# Nanobody variants against a DUF2202 domain-containing protein

The target was a DUF2202 domain-containing protein from Methylococcaceae, possibly a single domain of the full protein. Its site was a helical surface on which small alanines lay among charged and polar side chains.

Target sequence: MHQTITHRLTDALQDEYKSRATYRKVNEKFGPVRPFINIVEAEGRHVDALIALFEKYQIPVPEHRWSERITVPDTFEQACLNAVADEKANTAMYDQLIAASPEPDIRRVLENLQSASRDRHLPAFERNASRQGKGGMRKHG

Starting nanobody (VHH) sequence: QLQLVESGGGLVQAGGSMRLSCAASRNTFSYVTGWHRQAPGKQRELVAKIVDEVTNYADSVKGRFTISRDNTKNTVYLQMNSLKVEDTAVYYCAAYDYGIERWYWGQGTQVTVSS

All structures and outcomes described here were computed predictions, not experimental measurements. Residues were numbered sequentially along each chain, without an antibody numbering scheme. Each candidate was made from, and compared with, the best design so far, called the parent.

## V32I and Y98H

V32I enlarged a CDR1 valine that rested against target R45. Y98H replaced a CDR3 tyrosine that touched target A49, N112 and L113 and had a backbone hydrogen bond with target H46. Together, the edits were predicted to weaken binding greatly.

The candidate could not be placed reliably on the target. Histidine may have been too polar for the surface around target A49 and L113, although this comparison did not separate the edits.

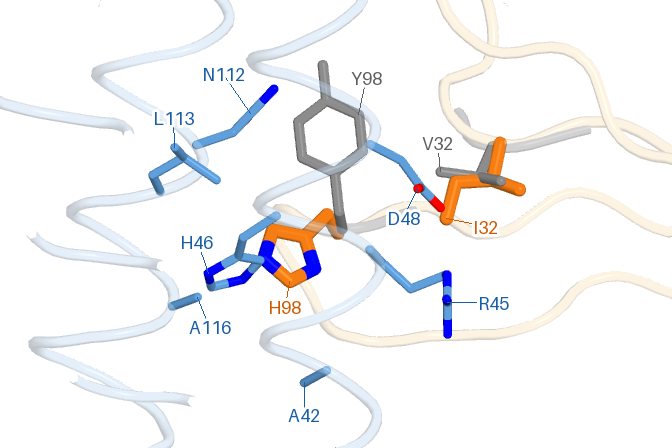
Binder edits Y98H and V32I on the parent's pose near target R45, H46 and L113, with old side chains gray, new ones orange and target residues blue. Dashes in these pictures mark polar contacts in a single prediction; the description keeps to bonds found in a majority of the models.

## Y96E and E101Y

In CDR3, Y96E replaced a tyrosine lying against target R45. E101Y replaced a glutamate that contacted target A42, A116, R120 and H121, hydrogen-bonding to the histidine. Against the parent, the pair was predicted to leave a far poorer binder.

No dependable pose emerged. Losing the ring beside target R45, or the acidic group beside target R120 and H121, could have been responsible.

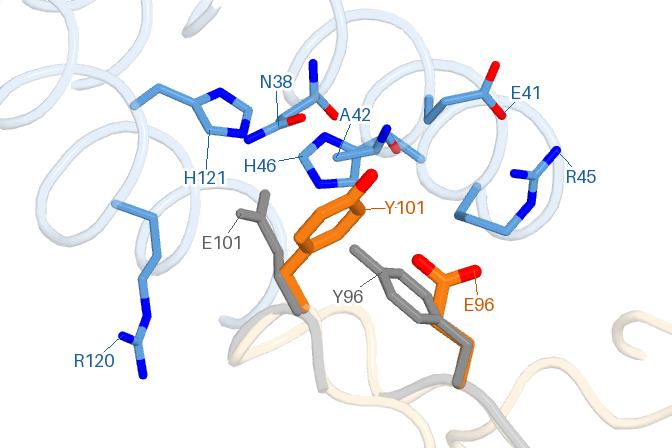
Binder edits E101Y and Y96E on the parent's pose near target R45, R120 and H121.

## V51N and I100L

V51N placed an amide where a CDR2 valine met target D48 and A52. I100L altered a CDR3 residue joined to target R120 by a backbone hydrogen bond. With both in place, modelled binding was much weaker than the parent's.

The binding geometry was uncertain. Asparagine plausibly suited the methyl group of target A52 less well than valine did, but the leucine may also have contributed.

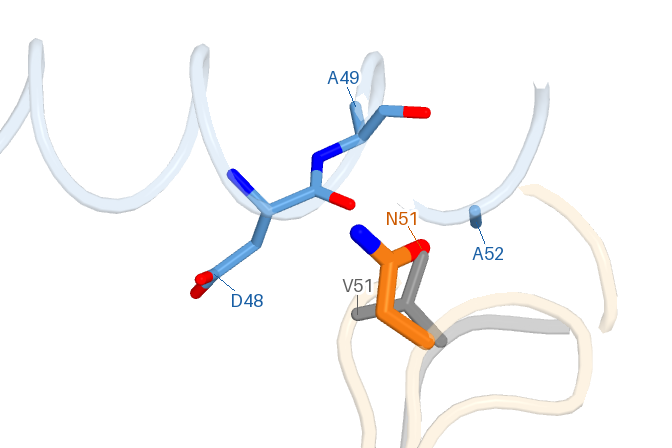
Binder edit V51N on the parent's pose beside target D48, A49 and A52.

## G99T and I100Q

G99T added a branched side chain to a CDR3 glycine that only grazed target N112, S115 and A116. I100Q changed its neighbour, which had the backbone bond with target R120. Engineered into the parent, these edits loosened predicted binding.

The new contacts could not be assigned with confidence. Threonine might have crowded the target helix or altered the loop's shape.

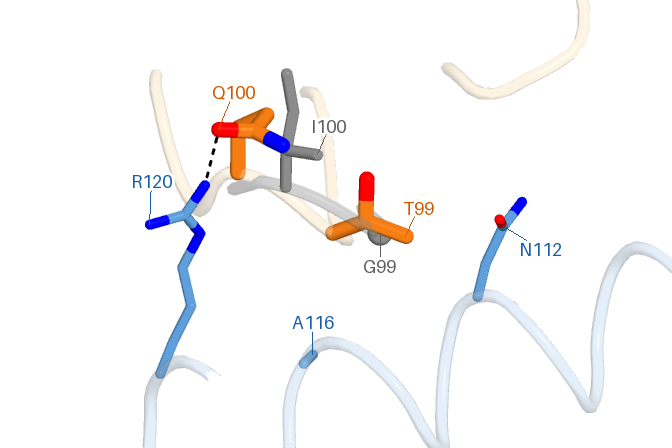
Binder edits G99T and I100Q with target N112, A116 and R120.

## S30A and V51L

S30A removed a hydroxyl from a CDR1 residue in marginal contact with target R108 and N112. V51L lengthened the side chain facing target D48 and A52. The binder bearing both was predicted to engage the target far less tightly than the parent.

Its placement was unresolved. Because the serine made so little contact, a poor fit of leucine seemed the likelier cause, though neither edit was tested alone.

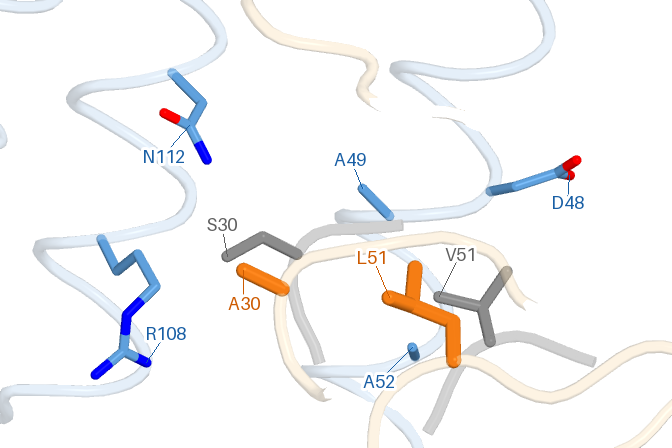
Binder edits V51L and S30A with target D48, A52, R108 and N112.

## V32R and V54N

V32R put a positive charge where valine touched target R45, and V54N put a polar group where a CDR2 valine touched target A52 and E55. For this candidate, binding was expected to be much weaker than the parent's.

No trustworthy complex was obtained. Repulsion from target R45 and loss of nonpolar contact with target A52 were both reasonable explanations.

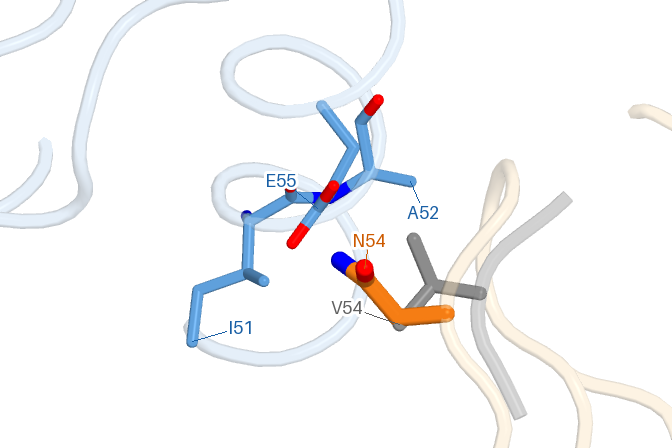
Binder edit V54N on the parent's pose beside target I51, A52 and E55.

## V51I and I100Q

V51I added one carbon to the valine against target D48 and A52, while I100Q changed the residue bonded to target R120. These edits left predicted binding about as it was, and the parent was retained.

Binder I51 touched target D48, A49 and A52, and binder Q100 kept the backbone hydrogen bond. Elsewhere, binder V32 lost contact with target R45, and one like-charge pairing replaced another: binder K49 moved away from target R45, while binder D52 approached target D105. A backbone bond can survive a change of side chain, which may explain the tolerance of glutamine and pointed to threonine as the problem in G99T with I100Q.

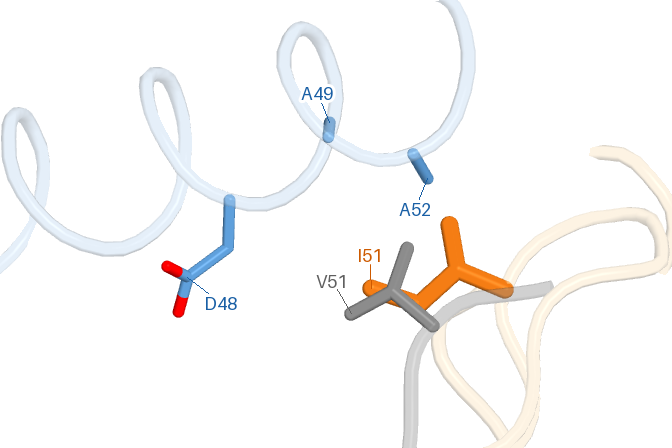
Binder edit V51I with target D48, A49 and A52.

## V54I

V54I alone extended the valine lying against target A52 and E55. Relative to the parent, it was predicted to make a far poorer binder.

There was no reliable pose to explain the result. So large a penalty for one added carbon suggested that this position had little spare room.

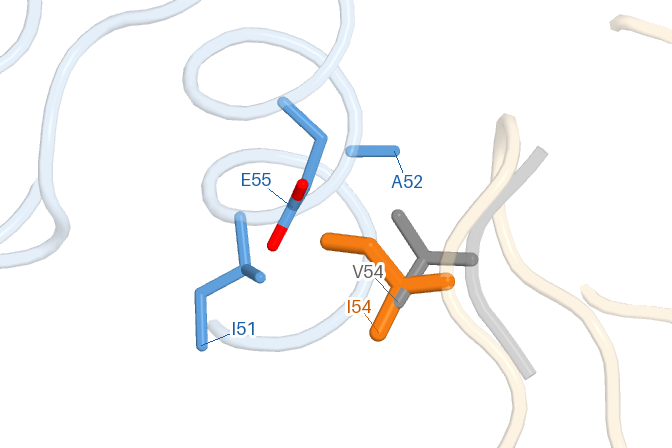
Binder edit V54I on the parent's pose near target I51, A52 and E55.

## K49A and E101Y

K49A truncated a CDR2 lysine that formed a salt bridge with target D48 but also lay near the positive target R45. E101Y replaced the glutamate hydrogen-bonded to target H121. With these edits in place, computed binding was much weaker than for the parent.

The candidate found no well-defined position. Any relief of repulsion was apparently outweighed, perhaps by the loss of one or both polar interactions.

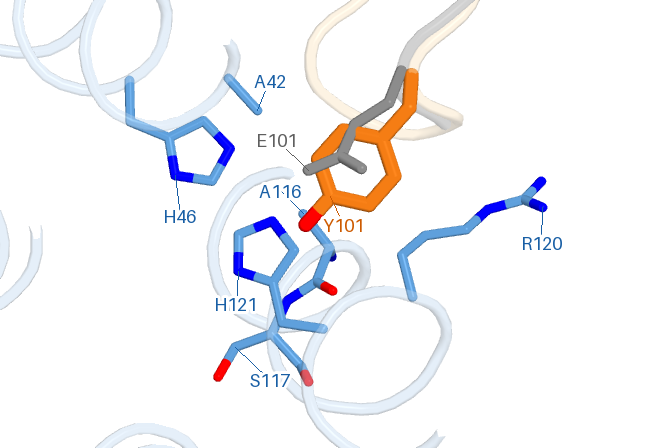
Binder edit E101Y on the parent's pose among target H46, A116, R120 and H121.

## V32I and Y98L

V32I enlarged the valine beside target R45. Y98L put an aliphatic side chain in place of the tyrosine that contacted target H46, A49, N112 and L113. Introduced into the parent, the pair greatly tightened predicted binding, and both edits were carried forward.

Binder I32 still touched target R45. Binder L98 settled against target R45, H46, A49 and N112 without the earlier backbone hydrogen bond, and binder K49 no longer lay close to target R45. Leucine probably fitted this partly nonpolar surface better than either polar ring. Since the Y98H candidate also carried V32I, leucine was clearly favored over histidine, but the gain over the parent belonged to the pair.

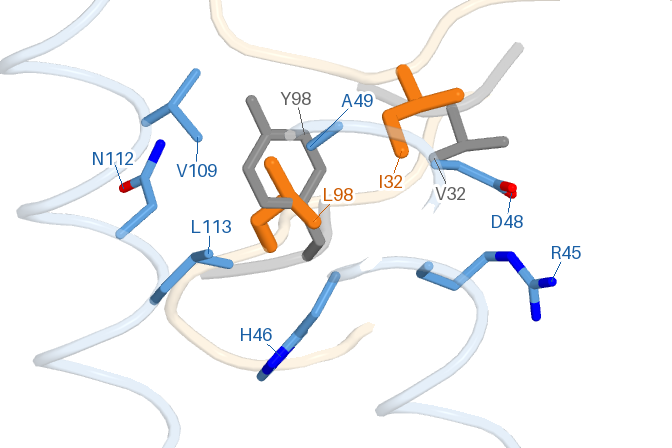
Binder edits Y98L and V32I with target R45, H46, A49 and N112.

## V51N and V54I

V51N replaced a valine that, in the new parent, touched target A49 and A52. V54I enlarged one that touched target A52, E55 and K56. The resulting binder was predicted to hold the target far less tightly than the parent did.

Binder N51 only brushed target D48, A49 and A52, whereas binder I54 kept the valine's partners. Binder L98 gained contact with target L113, and binder I32 lost it with target R45. Poorer packing at position 51 was a likely contributor, although V54I had already fared badly alone.

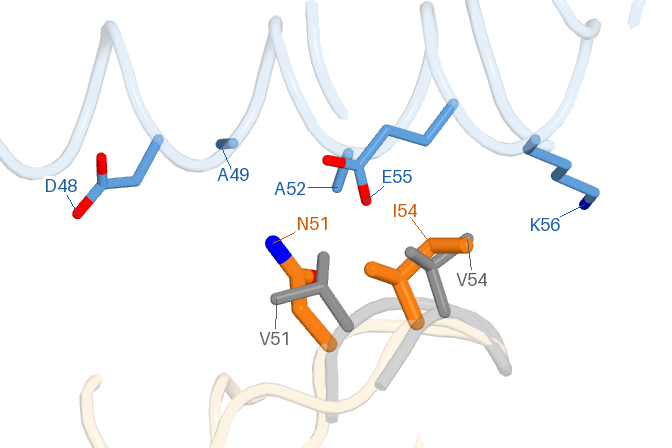
Binder edits V54I and V51N with target A49, A52, E55 and K56.

## G99A

G99A added a methyl group to the glycine, whose backbone was now hydrogen-bonded to that of target A116. For this candidate, binding was expected to be stronger than the parent's, and it became the new parent.

Binder A99 rested against target N112, although the backbone bond was absent. Binder D52 gained a salt bridge with target R108, and binder L98 reached target L113. A methyl group may have filled a small space and restrained the loop without threonine's bulk.

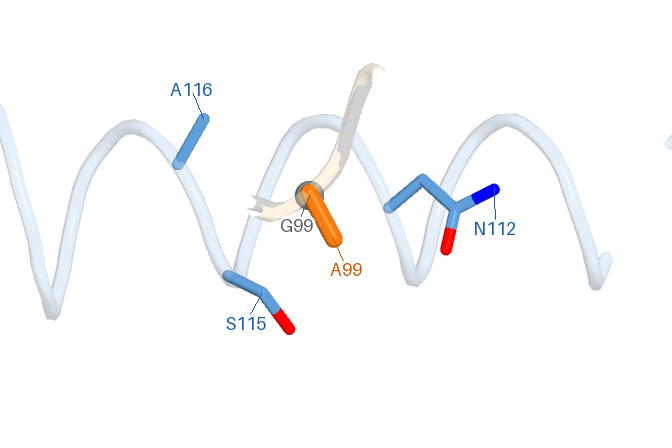
Binder edit G99A with target N112, S115 and A116.

## E101P

E101P replaced the glutamate, which in this parent touched target A42, A116 and H121 and hydrogen-bonded to target H46 and H121. The edit was predicted to weaken binding sharply.

No credible pose remained. Proline cannot make glutamate's side-chain hydrogen bonds and also constrains the backbone, so either effect could have disrupted CDR3.

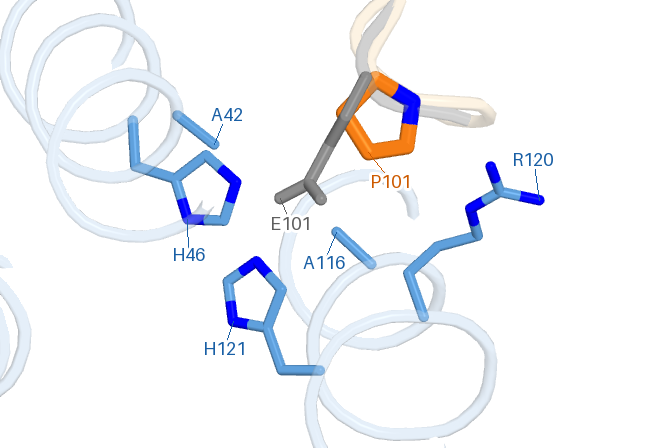
Binder edit E101P on the parent's pose near target A42, H46, A116 and H121.

## F29Y and D52L

F29Y added a hydroxyl to a CDR1 ring lying against target R108. D52L replaced a CDR2 aspartate that formed salt bridges with target K56 and R108 but sat near the negative target D105. Compared with the parent, the pair was predicted to give a better binder, and both edits were kept.

Binder Y29 hydrogen-bonded to target K56, and binder L52 covered target A52, L53 and V109. Binder E53 also met target K56, binder Y96 gained a hydrogen bond to target R45, and binder A99 formed the backbone bond with target A116. Contacts of binder V54 with target K56 and binder E101 with target A42 were lost. Hydrophobic burial and new hydrogen bonds plausibly outweighed the lost salt bridges, though neither edit could be credited separately.

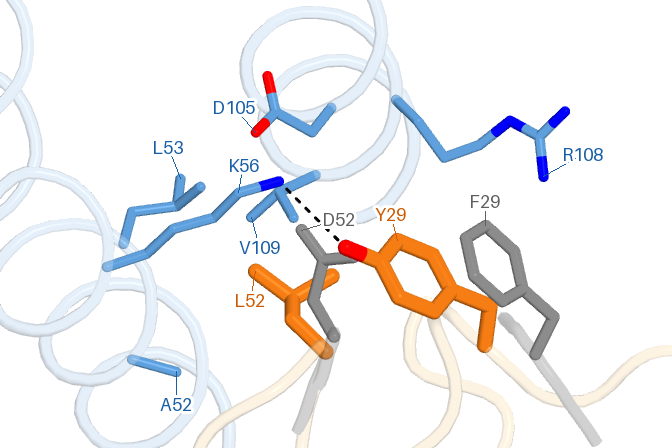
Binder edits D52L and F29Y with target A52, L53, K56, R108 and V109.

## V51M and L52V

V51M lengthened the side chain touching target A52, and L52V shortened the one spanning target A52, L53 and V109. With both present, modelled binding was weaker than the parent's.

Binder M51 contacted target A49 and A52. Binder V52 touched target A52 and K56 but no longer reached target L53 or V109. Withdrawal from that hydrophobic patch was a likely cost, although methionine may also have fitted poorly.

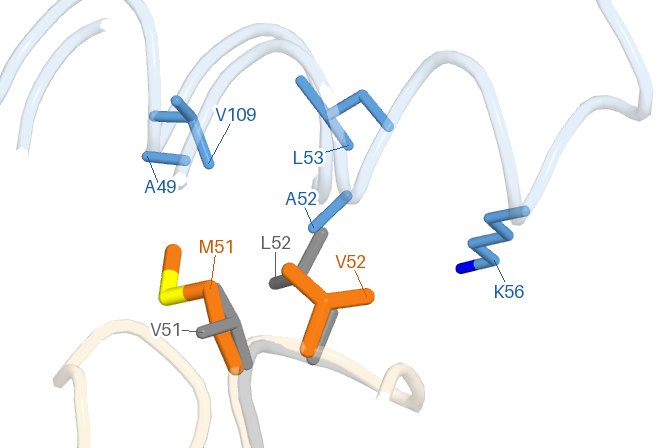
Binder edits L52V and V51M with target A49, A52, L53, K56 and V109.

## E101Y

E101Y, this time alone, replaced the glutamate that lay against target A116, R120 and H121 and hydrogen-bonded to the histidine. Built into the parent, it greatly loosened predicted binding.

The complex could not be modelled with confidence. Taken with E101P, this suggested that the target's histidines and arginine here favored a flexible, acidic hydrogen-bond acceptor.

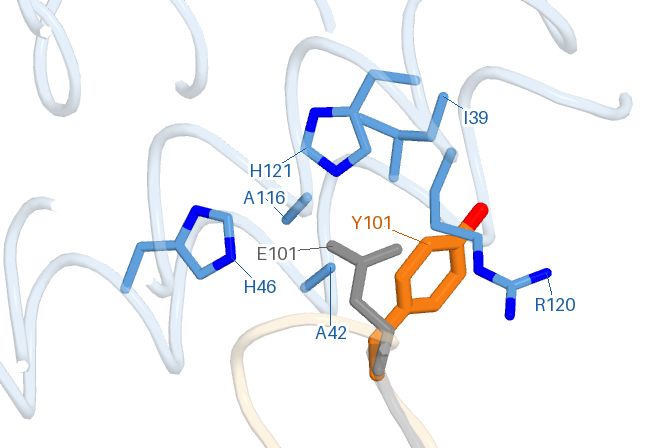
Binder edit E101Y with target H46, A116, R120 and H121.

## The design carrying F29Y, V32I, D52L, Y98L and G99A

The best design overall combined these five edits. Its interface was modelled with confidence, and its predicted binding was far stronger than that of the starting nanobody.

Final sequence: QLQLVESGGGLVQAGGSMRLSCAASRNTYSYITGWHRQAPGKQRELVAKIVLEVTNYADSVKGRFTISRDNTKNTVYLQMNSLKVEDTAVYYCAAYDLAIERWYWGQGTQVTVSS

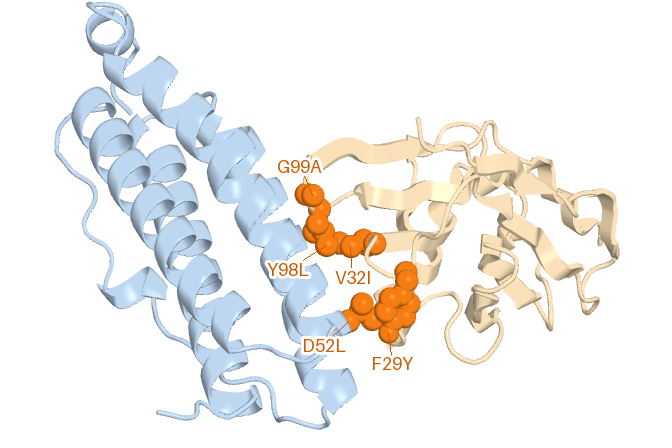
The whole final complex, with the target pale blue, the binder pale orange and side chains that differ from the start as orange spheres.

The predictions favored an interface carried mainly by CDR2 and CDR3. In the binder's CDR3, they favored leucine at 98 against target R45 and L113, alanine at 99 against target N112, and glutamate at 101 bonded to target H121. Position 100, with its backbone bond to target R120, appeared to accept isoleucine or glutamine. Binder I32, Y96 and W103 also lay against target R45.

In the binder's CDR2, the predictions favored compact nonpolar residues around target A52: valine or possibly isoleucine at 51, valine at 54, and a leucine at 52 long enough to reach target L53 and V109. Polar contacts bordered this patch, with binder K49 paired with target D48, and binder E53 and the CDR1 residue Y29 engaging target K56.

The clearest changes to avoid, each predicted to be costly alone, were tyrosine or proline at binder position 101 and isoleucine at 54. Histidine at 98 fared far worse than leucine. Arginine at 32, alanine at 49, asparagine, leucine or methionine at 51, valine at 52, asparagine at 54, glutamate at 96 and threonine at 99 were also suspect, but only on the evidence of paired edits.